# Fitting a nanobody to a helical face of HigA

This site on killer suppression protein HigA, from Alteromonas mediterranea, posed a problem of mixed chemistry. Its largely helical surface set small glycine, alanine and threonine residues among amides and charges of both signs. A nanobody had to cover the nonpolar patches while leaving polar groups with either water or a partner.

Target sequence: MNIQFISSELRELCNSKVNLENRFDTKTASILGRRLTQLAAAESLNEFSPEGSAPMKCSCDRNYSNLFKVPVGRDLNLTFTCDLTLASNDPNDWEKITSIKIEKIGSAKA

Starting nanobody: QVQLQESGGGLVQAGGSLRLSCAASGSISSLFAMGWYRQAPGKQREFVAISAFGNTRYAGSVKGRFTISRDNAKNTVYLQMNSLEPEDTAVYYCNVYLYALQYWGQGTQVTVSA

Predicted starting complex, target first:
Amino acid sequence: MNIQFISSELRELCNSKVNLENRFDTKTASILGRRLTQLAAAESLNEFSPEGSAPMKCSCDRNYSNLFKVPVGRDLNLTFTCDLTLASNDPNDWEKITSIKIEKIGSAKA
Amino acid sequence: QVQLQESGGGLVQAGGSLRLSCAASGSISSLFAMGWYRQAPGKQREFVAISAFGNTRYAGSVKGRFTISRDNAKNTVYLQMNSLEPEDTAVYYCNVYLYALQYWGQGTQVTVSA
């Protein structure tokens, strides 16, 4: 998929092994790198649906149908959005989502 | 940085076969996704195949004719192209996904004559 970032600072962090390891521990940085690569290499968000082929599963926000997250270890999520015109909490519609924007890396409570 | 070197392109008659190779080197810690794109004259670059996380995916136009494989010990991806058609004529690009970035090779020409 096409991957955009909400800021240049987040883009720089996410695309640097050294920066990820400095910000997070080595294990967390490795998991996050894997998550970013999985998203970038996928054809569409449908791959991460409950019936999708990927072991990593994406969840849609209950209130905002363009807002998604994937787990990064136990305590962190990678949060991202799609275009509002493609927003849907029905995973069958996720095959149309081929571009996303990374919003943050954080805990559920941050 | 990742450096990519492609080989195996050439001229072949319709119905023939070619095998492309792409070796990745440089500052690589883990290459989770390697694949192939192609660009025909006057067209946009299009997806051909990917090997990622133990799975493979193909463009519909090549499914059943092309097979992607990889040798993880050598960080090398292969594209076996069978039953080639003139419509497969393009520059074939190796690519690697590392985080949210893509790295591209220089391309190798594949020409399929009628």
């Amino acid at each position: 998929m096409n991957i955009q970032f909400i800021s240049s600072e987040l883009r720089e962090l996410c695309n640097s092994k050294v920066n990820l390891e400095n910000r997070f521990d080595t294990k967390t940085a490795s998991i996050l790198g894997r998550r970013l690569t999985q998203l970038a290499a996928a054809e569409s968000l449908n791959e991460f649906s409950p019936e999708g082929s990927a072991p990593m599963k994406c969840s849609c926000d209950r209130n905002y149908s363009n807002l998604f997250k994937v787990p990064v270890g136990r305590d962190l999520n990678l949060t991202f959005t799609c275009d509002l015109t493609l927003a849907s909490n029905d995973p069958n519609d996720w095959e149309k989502i081929t571009s996303i924007k990374i919003e943050k890396i954080g805990s559920a409570k941050a | 940085q990742v450096q990519l070197q492609e080989s195996g392109g050439g001229l072949v008659q319709a119905g023939g076969s070619l095998r492309l190779s792409c070796a990745a080197s440089g500052s690589i810690s883990s290459l989770f996704a390697m694949g192939w794109y192609r660009q025909a004259p006057g067209k946009q670059r299009e997806f051909v195949a990917i090997s990622a996380f133990g799975n493979t995916r193909y463009a519909g136009s090549v499914k059943g004719r092309f097979t992607i494989s990889r040798d993880n010990a050598k960080n090398t991806v292969y594209l076996q192209m069978n039953s080639l058609e003139p419509e497969d004529t393009a520059v074939y690009y190796c690519n690697v996904y590392l985080y949210a970035l893509q790295y591209w090779g220089q391309g190798t020409q594949v020409t399929v004559s009628a």

Every structure here was modeled, and every binding outcome is a prediction drawn from such a model, not a measurement. Numbering is sequential along each chain and follows no antibody scheme.

At the start, the binder's CDR1 loop lay against target K17, R34 and T37. CDR2 covered the target from R34 to E43, while CDR3 reached target I3, F5, the stretch from N15 to K17, and the helical face from G33 to A41. Each trial altered the best design so far, called the incumbent.

## Trial 1: A52L and R57K

The A52L/R57K variant's predicted binding paralleled that of the incumbent, which was retained. In CDR2, binder R57 had hydrogen-bonded to the backbone of target A41 and formed a salt bridge with target E43. Lysine kept the charge but paired with target E47 instead, while binder L52 only grazed target T37. CDR1 lost its packing against target K17 and R34.

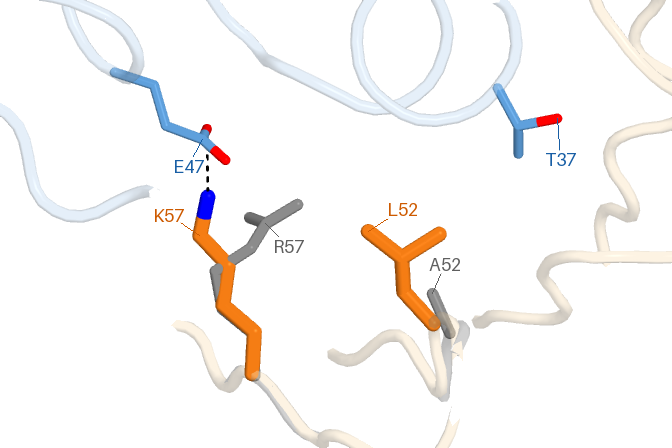
R57K and A52L are shown near target T37 and E47, with the old binder laid onto the new pose, old side chains gray, new ones orange and target residues blue. Throughout, dashed lines are the polar contacts of just the one model drawn; the description keeps to bonds found in a majority of the models.

## Trial 2: S29A and F53S

Following S29A and F53S, predicted affinity decreased sharply. Binder S29 had rested on target K17, and binder F53 on target R34, T37 and Q38. The variant could not be placed reliably, so loss of the broad aromatic surface was only a plausible cause.

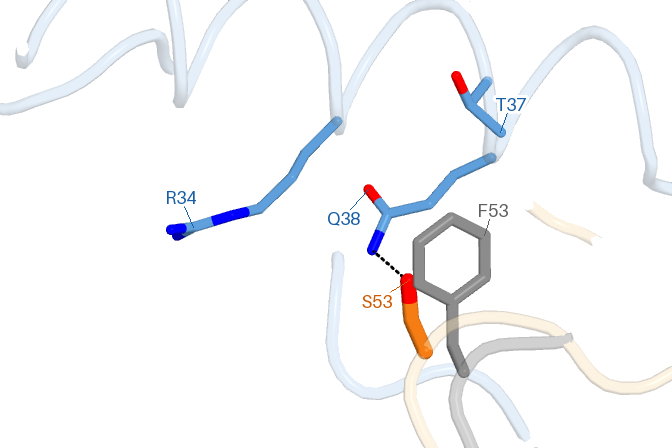
F53S is shown beside target R34, T37 and Q38.

## Trial 3: R57L and Y97I

R57L with Y97I was a probable impairment. Leucine, lacking charge and side-chain donors, lost the arginine's bonds to target A41 and E43. In CDR3, isoleucine still covered target A40 and A41 and added T37, so the more visible loss lay at binder position 57.

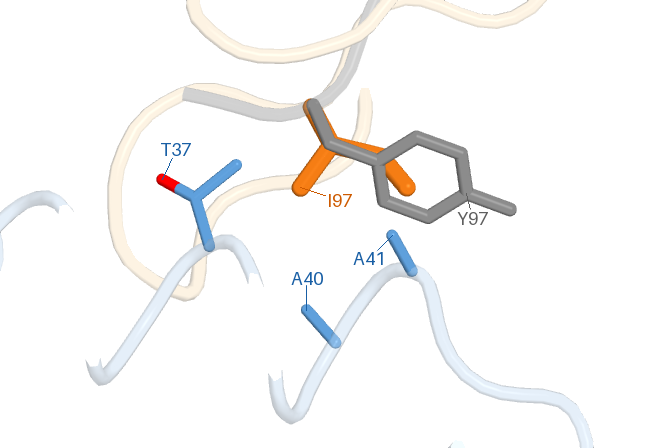
Y97I is shown with target T37, A40 and A41.

## Trial 4: I50L and L98R

Modeled binding under I50L and L98R was about preserved, and neither was carried forward. Leucine loosened the CDR2 contact with target A41, while the CDR3 arginine merely brushed target N15, K17 and T37. Binder L98 had also been peripheral, perhaps explaining why a charge was tolerated.

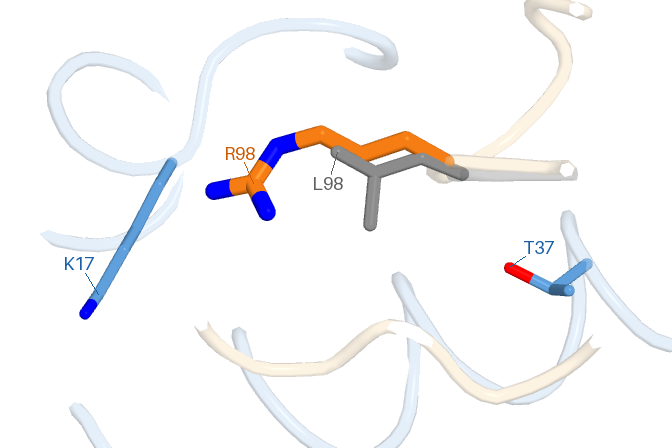
L98R is shown near target K17 and T37.

## Trial 5: Y97S and L101F

The Y97S/L101F variant was predicted to bind far less strongly. In CDR3, Y97 had covered target A40 and A41, and L101 had met target N15. Serine may have uncovered the alanines, or phenylalanine crowded the asparagine, but no dependable complex emerged to distinguish these possibilities.

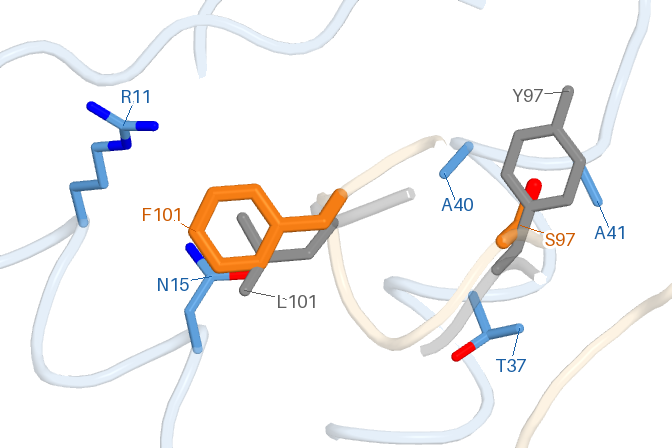
Y97S and L101F are shown with target N15, T37, A40 and A41.

## Trial 6: I50V and F53G

In predicted binding, the I50V/F53G variant greatly underperformed the incumbent. Valine shortened a side chain that had touched target A41, and glycine removed the ring lying across target R34, T37 and Q38. The binder's placement was uncertain, but the resemblance to trial 2 suggested that the ring mattered.

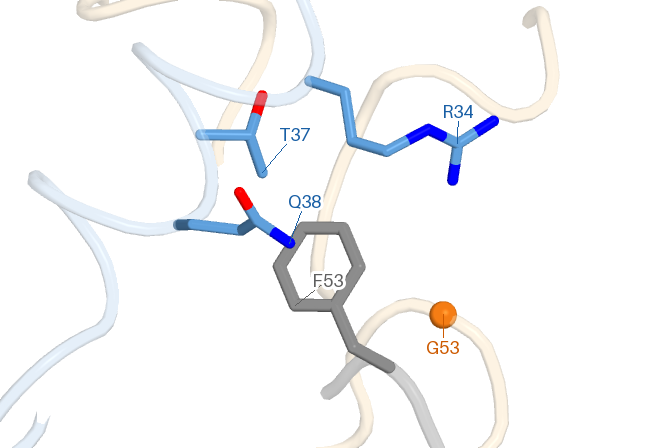
F53G is shown beside target R34, T37 and Q38.

## Trial 7: L31M and A52L

Following L31M and A52L, predicted affinity increased, and this variant became the incumbent. Neither original residue had held a steady contact. Now binder M31 made a backbone hydrogen bond to target T37, and binder L52 packed against target Q38. These gains apparently outweighed the packing lost by binder S29 and F32. A52L had brought no net gain alongside R57K, so neither replacement could take sole credit.

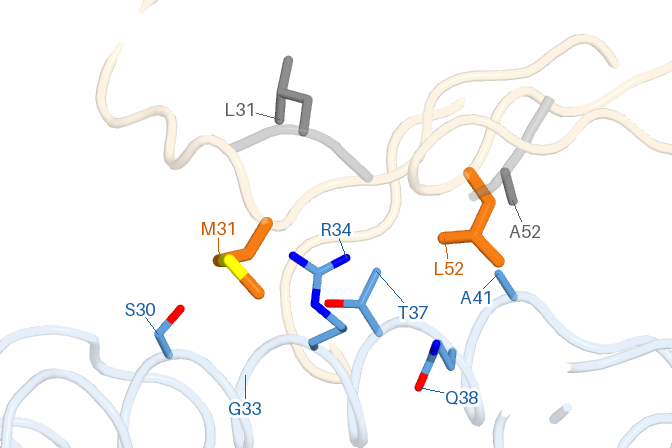
A52L and L31M are shown along target S30, G33, R34, T37, Q38 and A41.

## Trial 8: F53I and Y99I

F53I with Y99I was a predicted impairment. Binder I53 lost the ring's hold on target R34, T37 and Q38, suggesting that hydrophobicity without the right shape was insufficient. Binder I99 kept the backbone bond to target T37 and contact with N15, but exchanged target K17 and G33 for C14, S16 and L36.

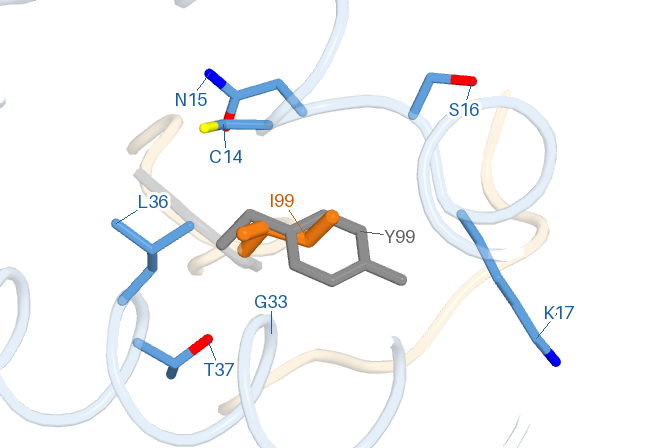
Y99I is shown among target C14, N15, S16, K17, G33, L36 and T37.

## Trial 9: F53N and R57S

Computed binding under F53N and R57S was severely impaired. Asparagine only skimmed target R34 and Q38, where the ring had packed. Serine lost the arginine's hydrogen bond to target A41 and its salt bridge, which in this incumbent involved target E47. Both polar substitutes seemed too small to keep their positions engaged.

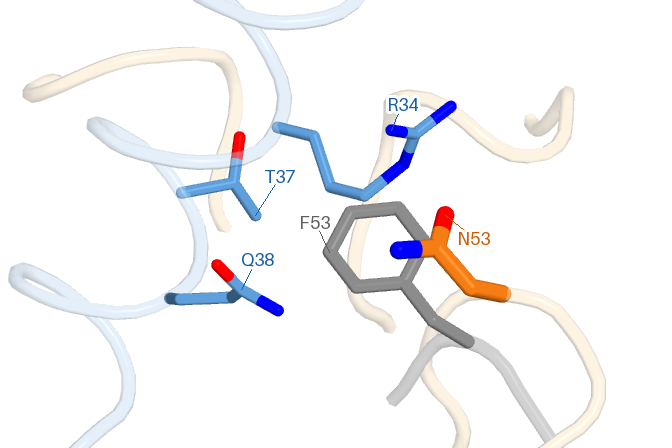
F53N is shown beside target R34, T37 and Q38.

## Trial 10: Y99F and L101G

The Y99F/L101G variant was expected to bind much less strongly. Phenylalanine retained the tyrosine's contacts and added target C14 and L20, while glycine traded the leucine's packing on target N15 for a backbone hydrogen bond. These contacts did not explain so large a drop, although glycine may have made CDR3 more flexible.

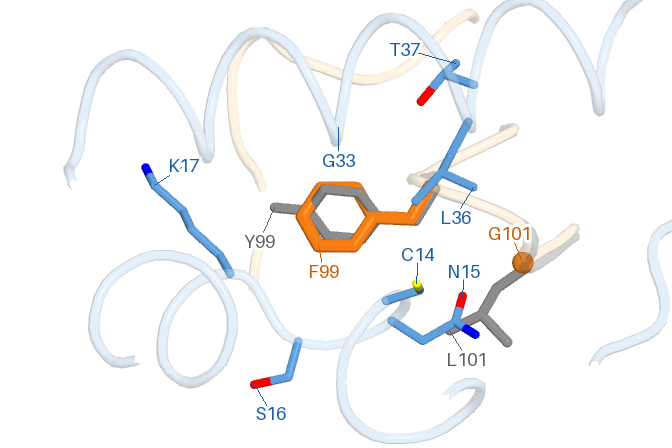
Y99F and L101G are shown with target C14, N15, K17, G33 and T37.

## Trial 11: A33V and A100L

The A33V/A100L variant's modeled binding fell far short of the incumbent's. Binder A33, in CDR1, had lightly touched target T37 and A41. Binder A100 had nestled against target I3 and F5, with a backbone bond to target N15. Larger side chains may not have fitted, but there was no trustworthy pose to confirm this.

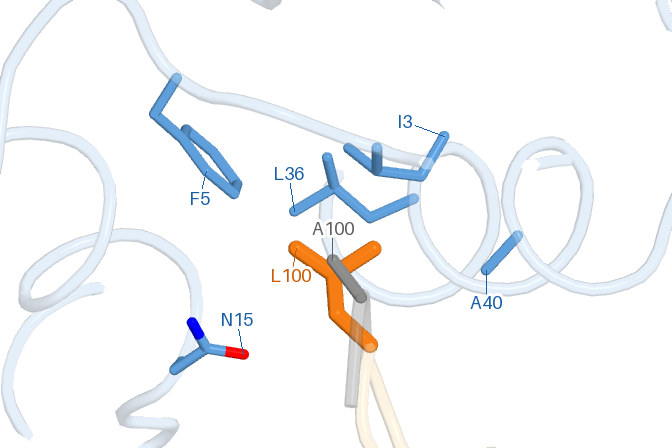
A100L is shown with target I3, F5, N15, L36 and A40.

## Trial 12: S29D and F32Y

With S29D and F32Y, computed affinity rose, and both CDR1 replacements were carried forward. Binder S29 had become disengaged, whereas aspartate packed against target K17. Opposite charges may have helped, though no salt bridge appeared. Tyrosine, like phenylalanine, only grazed target T37. Elsewhere, binder M31 gained packing on target S30, and binder Y99 on target L20.

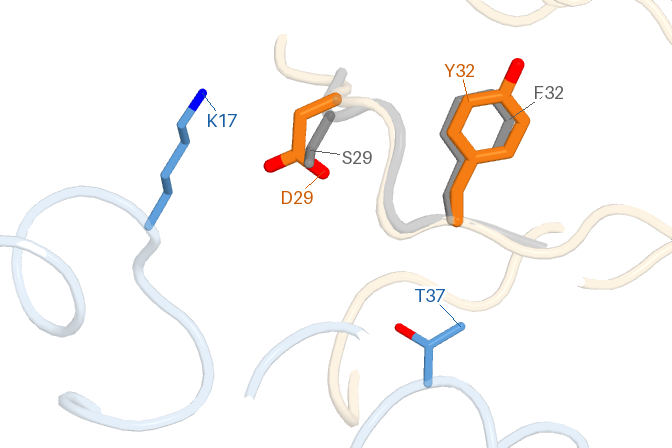
S29D and F32Y are shown near target K17 and T37.

## Trial 13: M31Q and R57N

M31Q with R57N was a probable impairment. Glutamine kept the backbone bond to target T37 and hydrogen-bonded to target S30, but gave up methionine's packing on target S30, G33 and R34. The short, neutral asparagine lost the arginine's bond to target A41 and its salt bridges to E43 and E47. Either loss could have contributed.

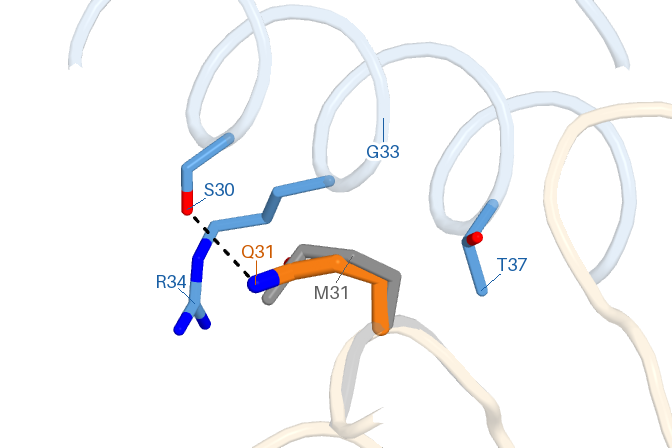
M31Q is shown along target S30, G33, R34 and T37.

## Trial 14: D29S and Y99F

Predicted binding under D29S and Y99F was impaired. Restoring serine removed that position's contact with target K17. Phenylalanine kept much of the tyrosine's footprint, gaining target S16 but losing L20 and L36. As in trial 10, the accompanying replacement obscured what the hydroxyl itself was worth.

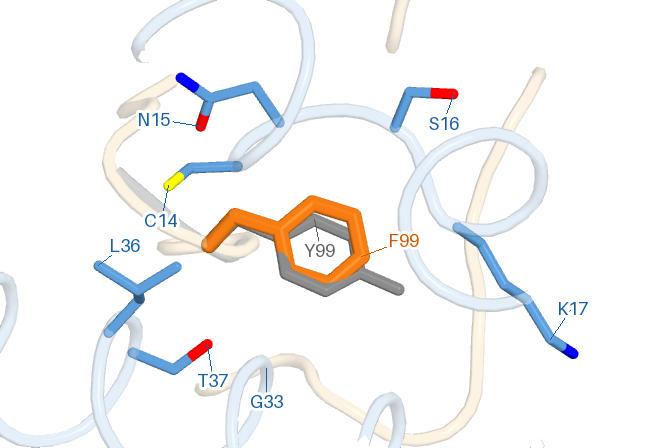
Y99F is shown among target N15, S16, K17, G33, L36 and T37.

## Trial 15: M31N and Y32I

The M31N/Y32I variant was predicted to bind more strongly and became the incumbent. Asparagine hydrogen-bonded to the backbone of target S30, while retaining methionine's packing on target G33 and R34 and the backbone bond to T37. Unlike the longer glutamine, it seemed able to add a polar bond while still lying against the helix. Binder I32 stayed marginal near target T37, though an indirect contribution remained possible.

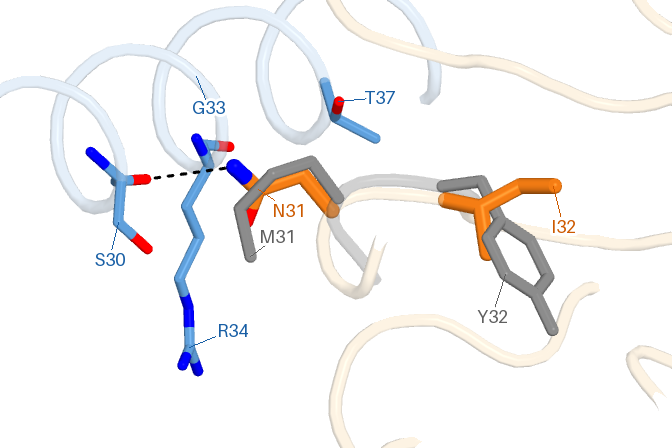
M31N and Y32I are shown along target S30, G33, R34 and T37.

## Trial 16: N31D and Y97W

The N31D/Y97W variant greatly underperformed the incumbent in computed binding. Aspartate, lacking the amide's hydrogen-bond donor, lost the bonds to target S30 and T37 and the packing on G33 and R34. Tryptophan still covered target A40 and A41 and added a bond to the A40 backbone. The contacts thus pointed toward binder position 31, without clearing the bulkier ring.

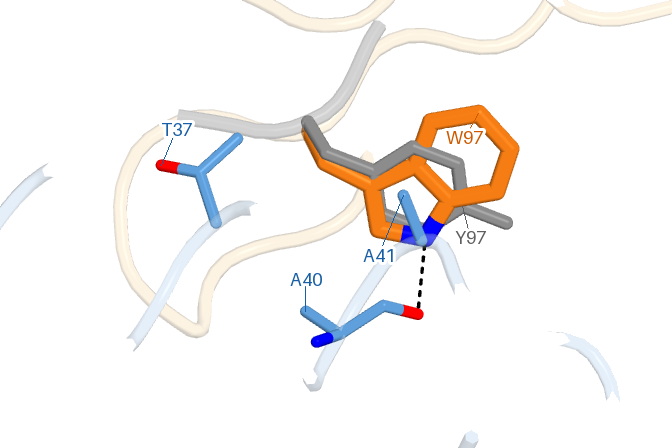
Y97W is shown with target T37, A40 and A41.

## Trial 17: D29E and Y99T

Following D29E and Y99T, predicted affinity dropped steeply. Glutamate preserved both the charge and the contact with target K17. Threonine hydrogen-bonded to target N15 and touched L36, but lost the tyrosine's reach to target K17 and G33. Binder N31 also slipped off target G33, suggesting that the ring had supported neighboring contacts.

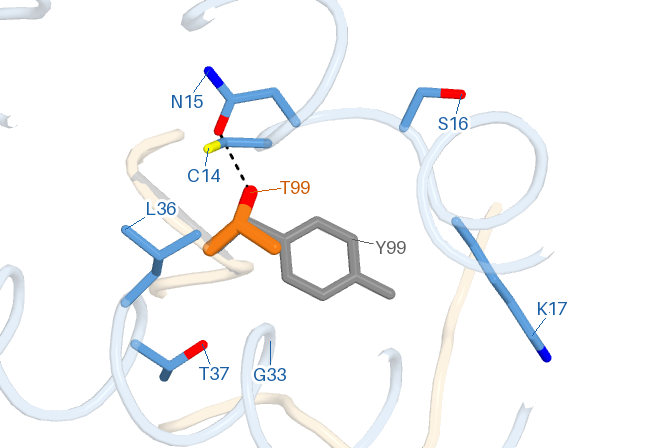
Y99T is shown among target N15, K17, G33, L36 and T37.

## Trial 18: D29F and N31L

D29F with N31L was a predicted impairment. Phenylalanine still lay against target K17 but offered no complementary charge. Leucine kept target G33 and the backbone bond to T37, yet lost the bond to target S30 and the packing on R34. Nonpolar bulk appeared to be a poor substitute for this polar pair.

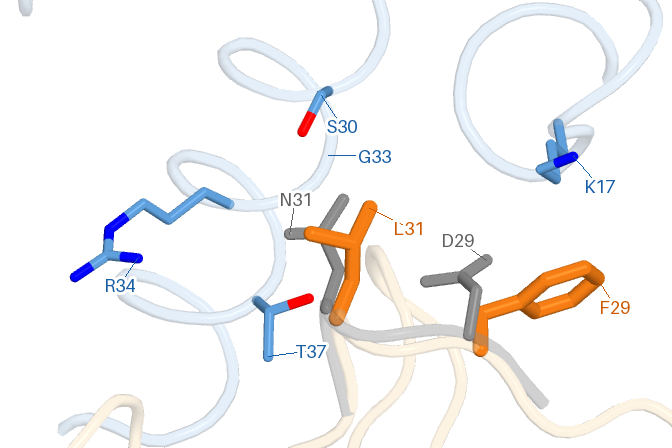
N31L and D29F are shown with target K17, S30, G33, R34 and T37.

## The final design

The best design came from trial 15 and carried S29D, L31N, F32I and A52L relative to the start. Its interface was modeled with confidence, and its predicted binding was far better than the starting nanobody's.

Final nanobody: QVQLQESGGGLVQAGGSLRLSCAASGSIDSNIAMGWYRQAPGKQREFVAISLFGNTRYAGSVKGRFTISRDNAKNTVYLQMNSLEPEDTAVYYCNVYLYALQYWGQGTQVTVSA

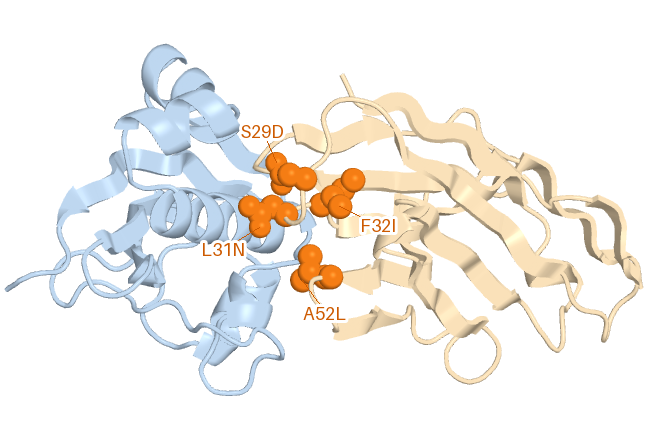
The whole final complex is shown with the target pale blue, the binder pale orange and side chains differing from the start as orange spheres.

## What this target wants

Because replacements came in pairs, preferences at single positions remained inferences. In CDR1, the predictions favored aspartate at binder position 29 beside target K17, and asparagine at 31 to lie along the helix and bond to the backbone of target S30.

In CDR2, they favored leucine at 52 against target Q38, phenylalanine at 53 across target R34, T37 and Q38, and a long, positive side chain at 57 near target E43 and E47. In CDR3, they favored tyrosine at 97 over target A40 and A41, tyrosine at 99 spanning target N15, K17 and G33, a small alanine at 100 against target I3 and F5, and leucine at 101 beside target N15.

The predictions disfavored binders that lost the ring at 53, the charge at 57 or either of those tyrosines, as well as those with aspartate at 31, glycine at 101, or added bulk at 33 and 100 together.